# A minibinder against a Rhodobacterales RNA-binding protein

A phenylalanine on a loop near the end of the chain is the most distinctive residue of the site studied here, on an RNA-binding protein from Rhodobacterales. The site also took in a largely nonpolar helical face and a short strand near the N-terminus. Every judgement of binding below rests on computed structures and outcomes, and nothing was measured in the laboratory.

Target sequence: MTDAKLPLIHKAPVEGLMVHVARTGLAIGDSAWLDRLGDGRIGVFARLRQPIFGLIPRQKAGLVGHLGPMAEEIVAPSLAHGDALRVRIIDLVPEHLSNGFPPEVYISVWGDPRHLQPILQAAGLADPSEGAQPGRFSTLKPAYGS

Starting binder, a 65-residue miniprotein: MSRKRRLLGYFAGFFHRLLNEEGADIFYYIVDNMSDEEYERFENMSLAEALREFKRKFDEVLEEQ

Predicted complex (target, then binder):
Amino acid sequence: MTDAKLPLIHKAPVEGLMVHVARTGLAIGDSAWLDRLGDGRIGVFARLRQPIFGLIPRQKAGLVGHLGPMAEEIVAPSLAHGDALRVRIIDLVPEHLSNGFPPEVYISVWGDPRHLQPILQAAGLADPSEGAQPGRFSTLKPAYGS
Amino acid sequence: MSRKRRLLGYFAGFFHRLLNEEGADIFYYIVDNMSDEEYERFENMSLAEALREFKRKFDEVLEEQ
């Protein structure tokens, strides 16, 4: 039943970081997930290391930060439909490697690209078929100056 | 410049489905030559408007070839 997921966002920063990245135990390849926050923004959650007594690490679901406005627009249709998204940590700049700049966390988001069709239509990008050959909007070249 | 490259991460999924290899080079050219003011305009658009504007720029580059 489930089709293969395709990239919806190849790389996006997690904004408003709520964590000390170096202490989270996050690594490239780790899973994350998205959910709405009380203020309406889309939060990025992951399993985060929490020191217990300092000797036995344990992981707990925690808020890493939130999506920026454009990333939110891309994923919101999928969230509204309750569709599964695959979210992965794809890059990290922890505090000790940031050279005095803020730390960074980046994600990719994979899902069902059919939820992007309304955005494509609103943008005036012709893609009437989702067959084996997706639309080539460069077929409009003659309209611009031969 | 590095901030403007975030558009690559957002738009690549849309353009991957719509562009060939030559189109990808044009896409990168547009992003790398975008002014700070132009980037700010993109940040204040809706996604649909941003995609439409980006396609317009794409077509302009093709015309110049």
């Amino acid at each position: 039943m489930t089709d293969a997921k395709l990239p919806l966002i190849h790389k996006a920063p997690v904004e408003g970081l709520m964590v000390h990245v170096a202490r989270t135990g996050l690594a490239i390849g780790d899973s994350a997930w998205l959910d709405r926050l009380g203020d309406g923004r889309i939060g990025v959650f992951a399993r985060l290391r929490q020191p217990i007594f300092g000797l036995i690490p344990r992981q707990k679901a925690g808020l890493v930060g939130h999506l920026g406005p454009m990333a939110e627009e891309i994923v919101a249709p999928s969230l509204a439909h309750g569709d599964a998204l695959r979210v992965r940590i794809i890059d990290l700049v922890p505090e000790h490697l940031s050279n005095g700049f803020p730390p960074e966390v980046y994600i990719s988001v994979w899902g069902d690209p059919r939820h992007l069709q309304p955005i494509l239509q609103a943008a005036g990008l012709a893609d009437p078929s989702e067959g084996a050959q997706p639309g080539r909007f460069s077929t409009l070249k003659p309209a611009y100056g031969s | 410049m590095s901030r403007k490259r975030r558009l690559l991460g957002y738009f690549a999924g849309f353009f991957h489905r719509l562009l060939n290899e030559e189109g990808a080079d044009i896409f990168y050219y547009i992003v790398d030559n975008m002014s700070d003011e132009e980037y700010e305009r993109f940040e204040n658009m809706s996604l649909a408007e941003a995609l439409r504007e980006f396609k317009r720029k794409f077509d302009e580059v093709l015309e110049e070839q």

The starting binder met the target through its helices 1 and 4. In each round, a script changed one or two binder residues, and the variant was compared with the parent sequence, meaning the best design up to that point.

## The binder's helix 4 and the helical face

Round 1 made the change Leu47→Val, and predicted affinity rose. Like leucine, valine lay against the target's Met70, Glu73, Ile74 and Ile119 and kept a backbone hydrogen bond to Glu73. The binder's Met1 also gained contact with target Lys11. The shorter side chain may have fitted the same patch with less crowding. This variant became the parent sequence.

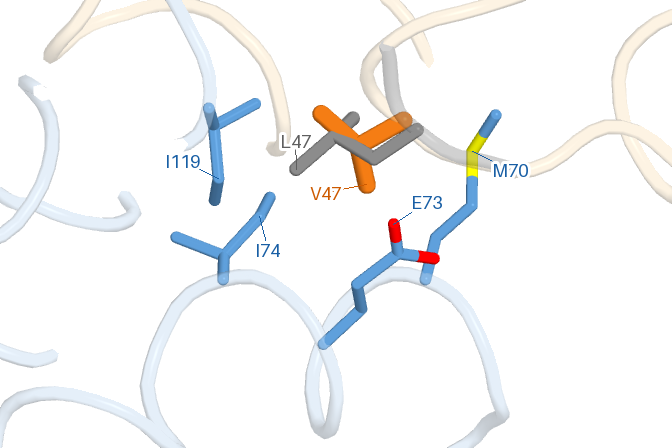
Leu47→Val beside target Met70, Glu73, Ile74 and Ile119, with the old side chain in gray, the new one in orange and target residues in blue. Only one of the repeated predictions is pictured each time, with dashes for its possible hydrogen bonds; a bond that most other predictions lack is treated as absent in the text.

With Phe14→His in round 2, the modelled interaction became much weaker, and the change was discarded. Phenylalanine had rested among the target's Ile74, Leu116, Ile119 and Leu120, whereas the histidine variant could not be placed reliably. These aliphatic side chains offer no hydrogen-bond partners, so a polar ring was probably costly to bury there.

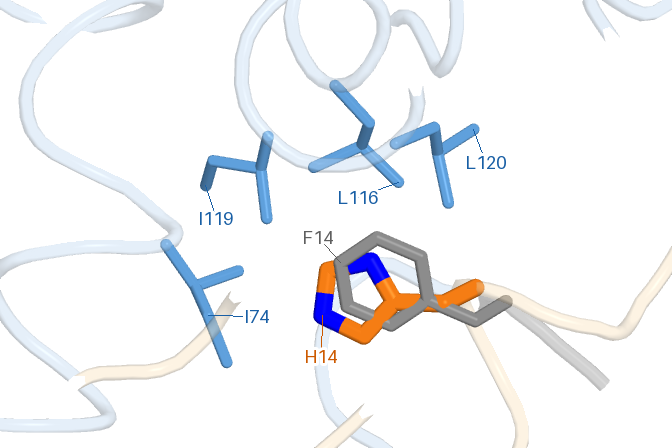
Phe14→His with target Ile74, Leu116, Ile119 and Leu120.

Round 3 tested Asp59→Asn, which lowered predicted affinity and was not kept. Aspartate had made no lasting contact with the target, and asparagine only grazed target Leu140. The change removed a negative charge, but the contacts did not explain the decline.

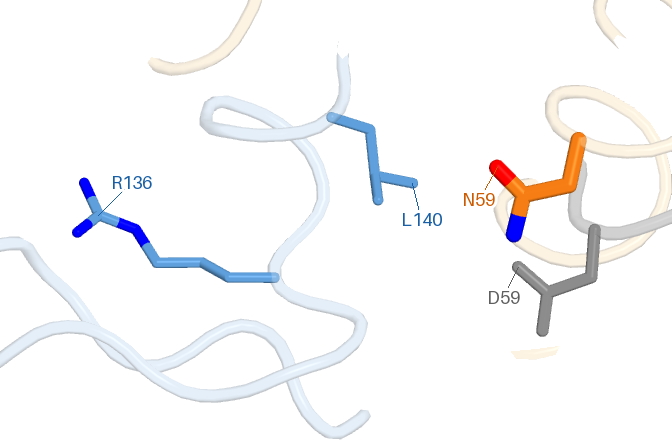
Asp59→Asn near target Arg136 and Leu140.

Ala48→Phe followed in round 4, and predicted affinity fell sharply. Alanine had sat against the target's Ala122 and Ala123, while phenylalanine left the complex without a dependable arrangement. Facing alanines let helices approach closely, and a large ring probably had no room between them. Alanine was retained.

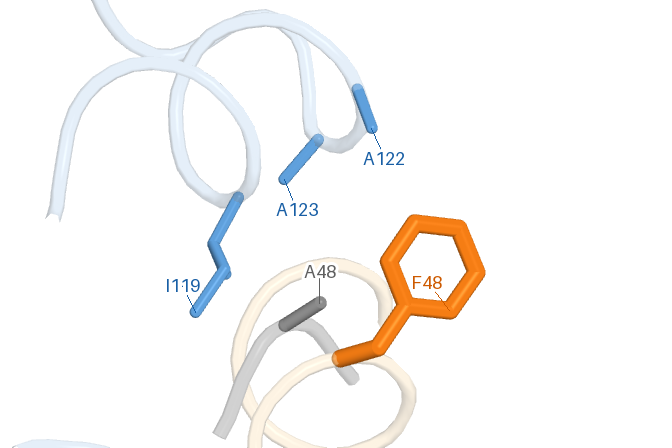
Ala48→Phe beside target Ile119, Ala122 and Ala123.

## Helix 1 between the strand and the helices

In round 5, Gly9→Phe weakened the modelled interaction, so glycine stayed. The backbone hydrogen bond to target His10 survived, and the ring added contact with target Lys11. However, the binder's Met1 lost Lys11, and its Phe15 lost target Phe137. Bulk at this close backbone approach may have disturbed the seating of the helix.

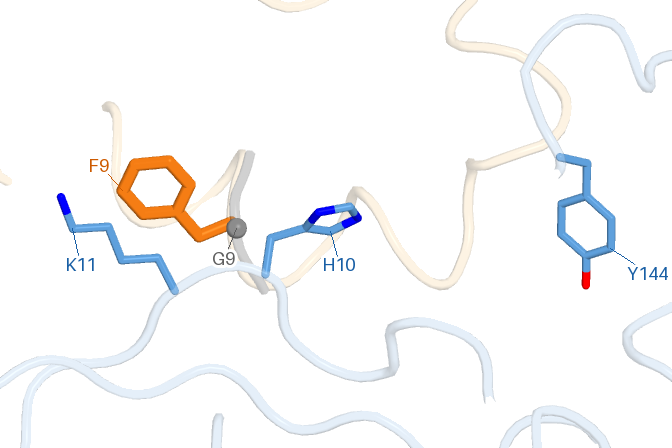
Gly9→Phe with target His10, Lys11 and Tyr144.

Round 6 introduced Tyr10→Leu, and the modelled interaction grew stronger. Tyrosine had touched the target's Ala12, Pro13, Met70, Ala71 and Ile74. Leucine kept Met70 and Ala71 and reached Ile9, while the binder's Arg6 gained a hydrogen bond to target Tyr106. A compact aliphatic group apparently suited this nonpolar spot better than a long ring bearing a hydroxyl. Leu10 joined Val47 in the parent sequence.

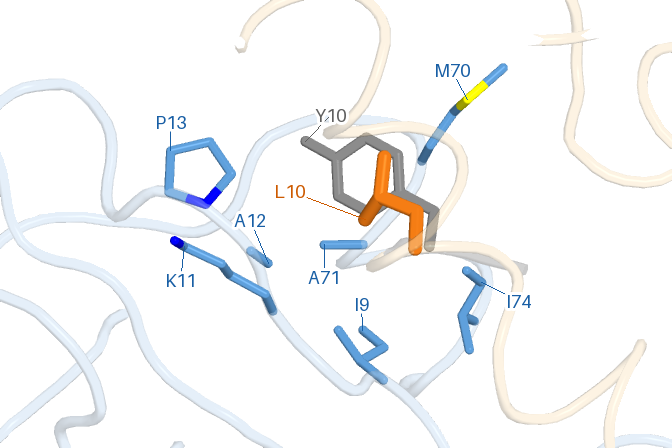
Tyr10→Leu among target Ile9, Ala12, Pro13, Met70, Ala71 and Ile74.

Predicted affinity fell with Leu18→Val in round 7, and the change was dropped. Leucine had bridged the target's Leu120 and Phe137, but valine reached only Phe137. A salt bridge between binder Arg17 and target Asp127 also disappeared. Valine was probably too short to link helix and loop.

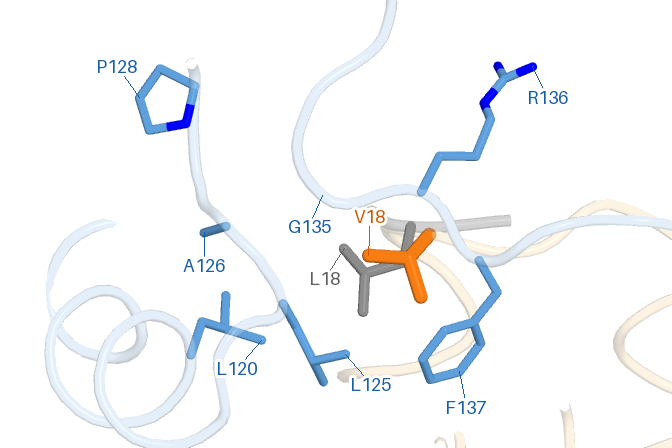
Leu18→Val near target Leu120, Leu125 and Phe137.

Round 8 combined Val47→Ile with Arg52→Met, both in helix 4, and the modelled interaction weakened greatly. Valine had occupied the patch around target Met70 and Ile74. Arginine had leaned on target Ala123 and hydrogen-bonded to the backbone of Ala122, which a methionine side chain cannot do. No trustworthy complex emerged, and the loss could not be assigned to either change alone. Neither was kept.

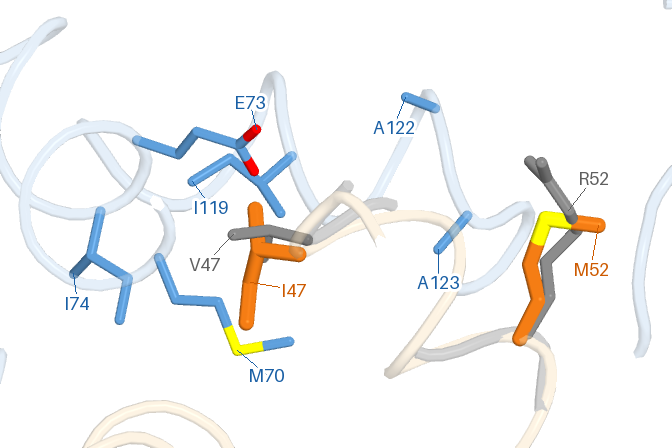
Val47→Ile and Arg52→Met with target Met70, Glu73, Ile74, Ile119, Ala122 and Ala123.

Phe11→Leu, in round 9, brought a large fall in predicted affinity and was rejected. The ring had lain against target Met70, whereas leucine found no stable contact and the binder shifted. Binder Leu51 gained target Leu125, but Lys55 lost target Phe137 and Arg17 lost its salt bridge to target Asp127. Aromatic rings pair well with methionine sulfur, and leucine may have lacked the necessary reach or flat surface.

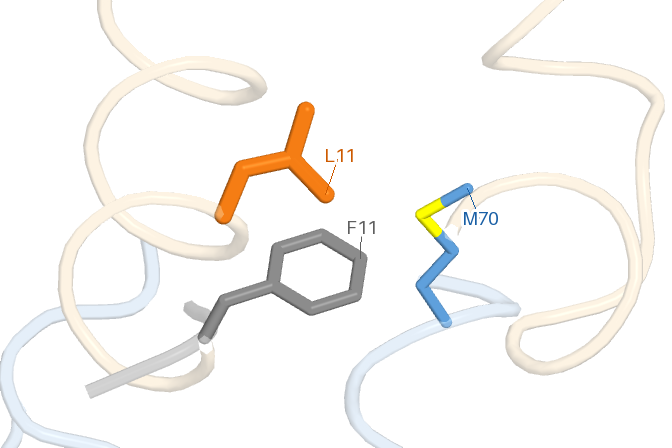
Phe11→Leu beside target Met70.

Round 10 made the change His16→Glu, which left predicted affinity essentially unchanged. Histidine had no consistent target partner, and glutamate merely brushed target Pro7. A position at the rim could presumably accept a charge without burying it. The parent sequence kept histidine.

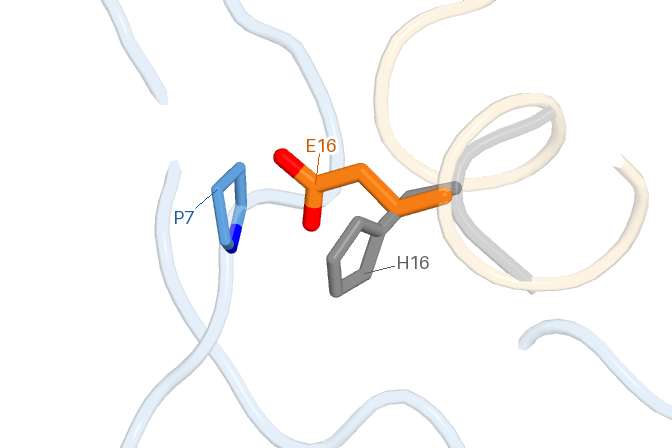
His16→Glu near target Pro7.

## The target's C-terminal loop and the binder's helices 1 and 2

Round 11 paired Asn20→Asp with Phe27→Met, and predicted affinity rose substantially. In the binder's loop, asparagine had hydrogen-bonded to the backbone of target Lys141, while aspartate only skimmed target Thr139. In helix 2, Phe27 had no regular target contact, but methionine settled against target Phe137. Binder Leu18 also gained target Leu125, and binder Phe58 gained target Ser138. Flexible methionine may have helped enclose the Phe137 ring, although neither change was tested alone. Both entered the parent sequence.

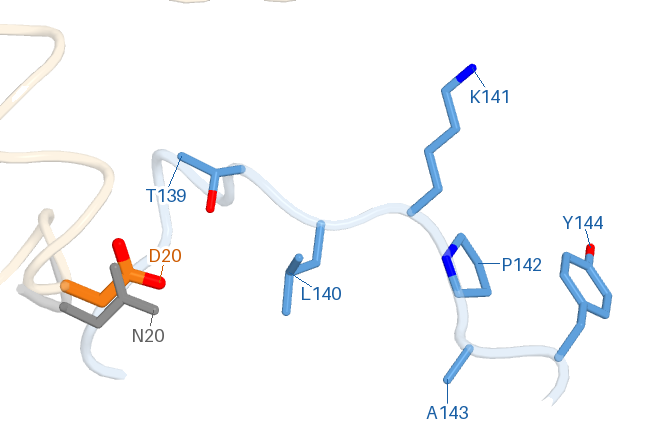
Asn20→Asp beside the target loop from Thr139 to Tyr144.

The modelled interaction became far weaker with Ala12→Arg in round 12. Arginine still touched target His10, as alanine had, but the binder moved. Its Gly13 lost a backbone hydrogen bond to target Leu8, and its Leu18 lost target Leu120 and Leu125. The long, charged side chain probably pushed helix 1 off the strand. The change was abandoned.

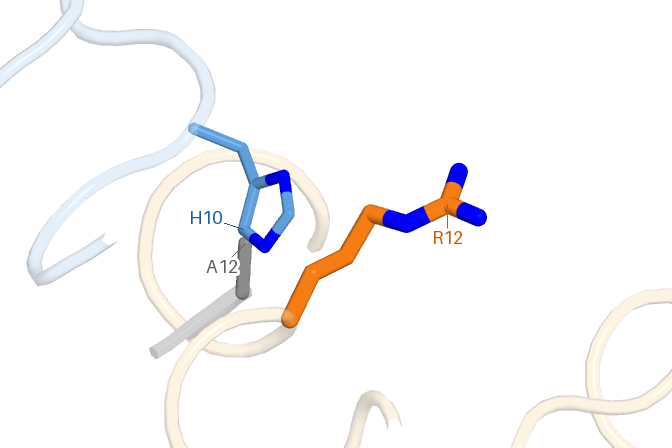
Ala12→Arg beside target His10.

Round 13 tried Ser2→Asn, with no appreciable effect on predicted affinity. Neither polar residue, at the start of helix 1, held a contact with the target, which probably explained the indifference. Serine remained.

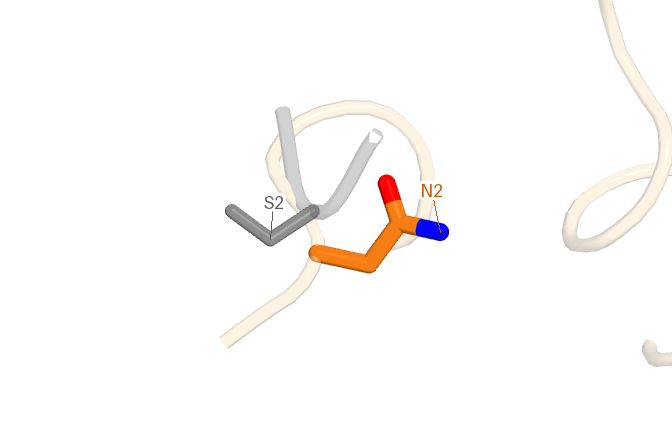
Ser2→Asn, with no target residue close enough to be drawn.

Round 14 repeated Phe11→Leu in the newer parent sequence, and predicted affinity again fell steeply. Where phenylalanine had rested on target Met70, leucine this time gave no credible binding arrangement. The changes adopted in round 11 had evidently not made the ring dispensable, and it was kept.

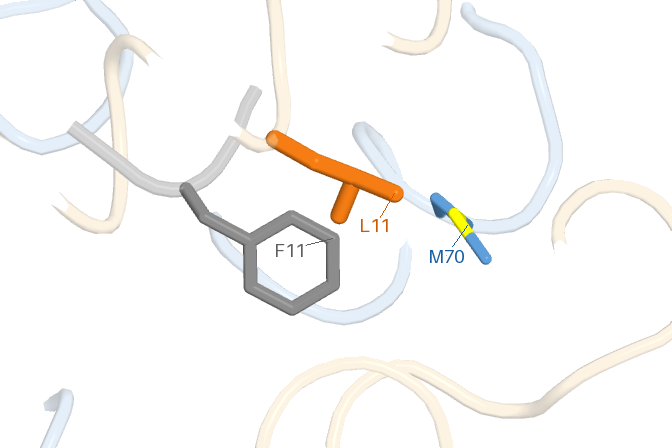
Phe11→Leu with target Met70.

After Asp25→Ala in round 15, the modelled interaction was about as strong as before. Neither residue at this helix 2 position engaged the target, and the loss of contact between binder Phe58 and target Ser138 had no evident cost. The change was not carried forward.

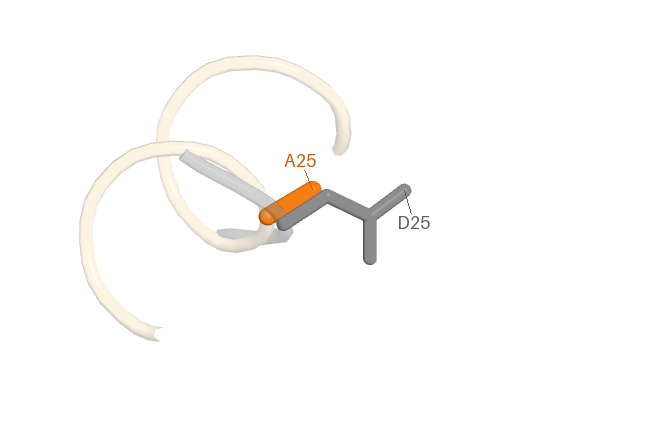
Asp25→Ala, with no target residue near enough to be shown.

## Helix 1 and the surface around target Leu120

Round 16 brought Ala12→Arg and Leu18→Val together, and predicted affinity fell markedly. Position 12 still met target His10. Leucine had contacted the target's Leu120, Leu125 and Phe137, with a backbone hydrogen bond to Phe137, but valine held none of these. As the binder shifted, its Gly13 lost the bond to target Leu8, and its Met27 and Phe58 left Phe137. Each change had been unfavorable alone, so both may have contributed. The pair was discarded.

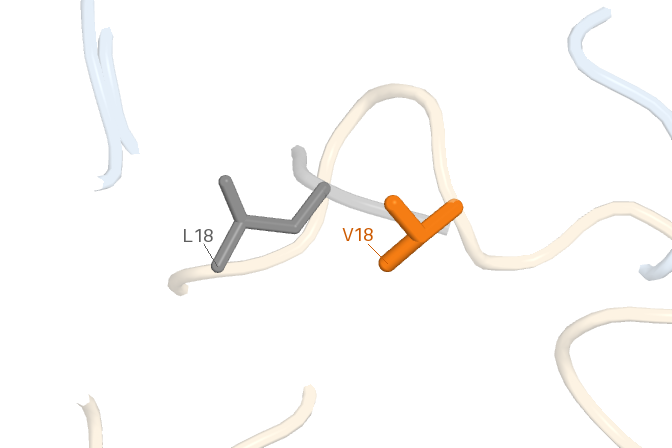
Leu18→Val, with the old binder laid onto the new pose and no target residue close enough to be drawn.

Arg17→Lys and Leu62→Ile, in round 17, left predicted affinity about level. Arginine had only skirted the target's Pro113, Leu116, Gln117, Leu120 and Pro134, whereas lysine lay more closely against Pro113, Leu116 and Leu120. In helix 4, isoleucine kept leucine's contact with target Thr139 and added Lys141. Both changes preserved side-chain character, and the added contacts brought no net gain. The parent sequence stood.

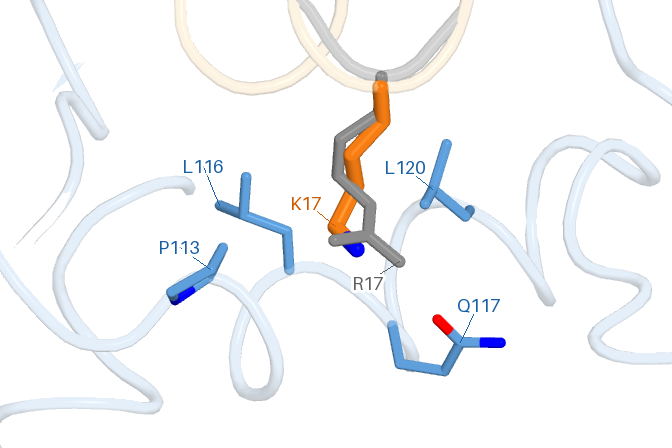
Arg17→Lys beside target Pro113, Leu116, Gln117 and Leu120.

In round 18, Leu18→Ala made the modelled interaction much weaker and was not adopted. Alanine gave up the target's Leu120, Leu125 and Phe137 and touched Ser138 instead. The binder moved, separating its Gly13 from target Leu8, its Leu51 from target Ala123 and its Phe58 from target Ser138. Together with the valine results, this suggested that leucine's reach helped hold the whole binder in place.

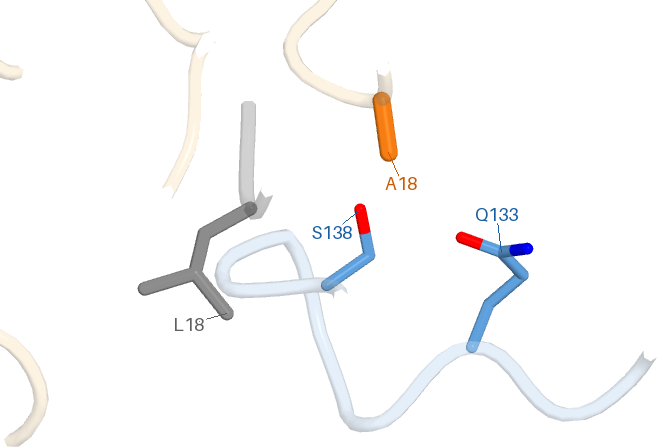
Leu18→Ala, with the old binder laid onto the new pose, near target Gln133 and Ser138.

## What the target asks of a binder

The best design was the one from round 11, carrying Tyr10→Leu, Asn20→Asp, Phe27→Met and Leu47→Val. Its predicted affinity was far higher than that of the starting binder, and its interface was modelled with confidence.

Final sequence: MSRKRRLLGLFAGFFHRLLDEEGADIMYYIVDNMSDEEYERFENMSVAEALREFKRKFDEVLEEQ

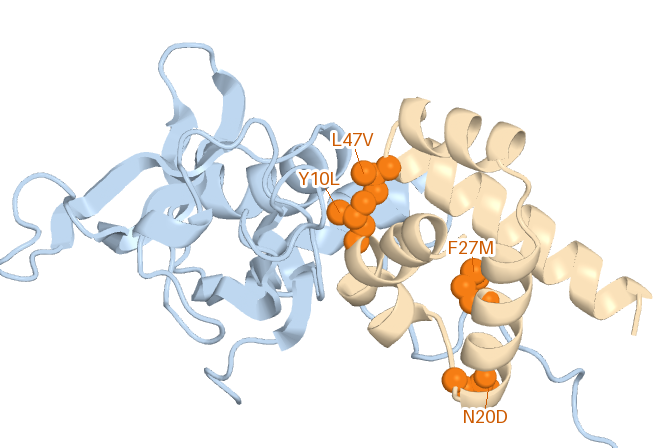
The final complex, with the target in pale blue, the binder in pale orange and the side chains that differ from the start as orange spheres.

The predictions favored a nonpolar core on the binder's helix 1: Phe14 among the target's Ile74, Leu116, Ile119 and Leu120, Phe11 against target Met70, and Leu18 spanning target Leu120, Leu125 and Phe137. Beside target Met70, compact aliphatic residues were preferred, leucine at binder position 10 and valine at 47.

Small side chains were favored where the chains came close. These were binder Gly9 and Ala12 beside target His10, on a stretch held by backbone hydrogen bonds, and binder Ala48 opposite target Ala122 and Ala123. The best design also surrounded target Phe137 with Leu18, Leu19, Met27, Lys55 and Phe58, although the benefit of Met27 was seen only together with Asp20.

Binder positions 2, 16 and 25 tolerated the changes tried, as did 17 and 62 jointly. The predictions argued against bulk at 9, 12 or 48, a polar ring at 14, leucine in place of the ring at 11, a shorter side chain at 18, asparagine at 59, and the pairing of Ile47 with Met52.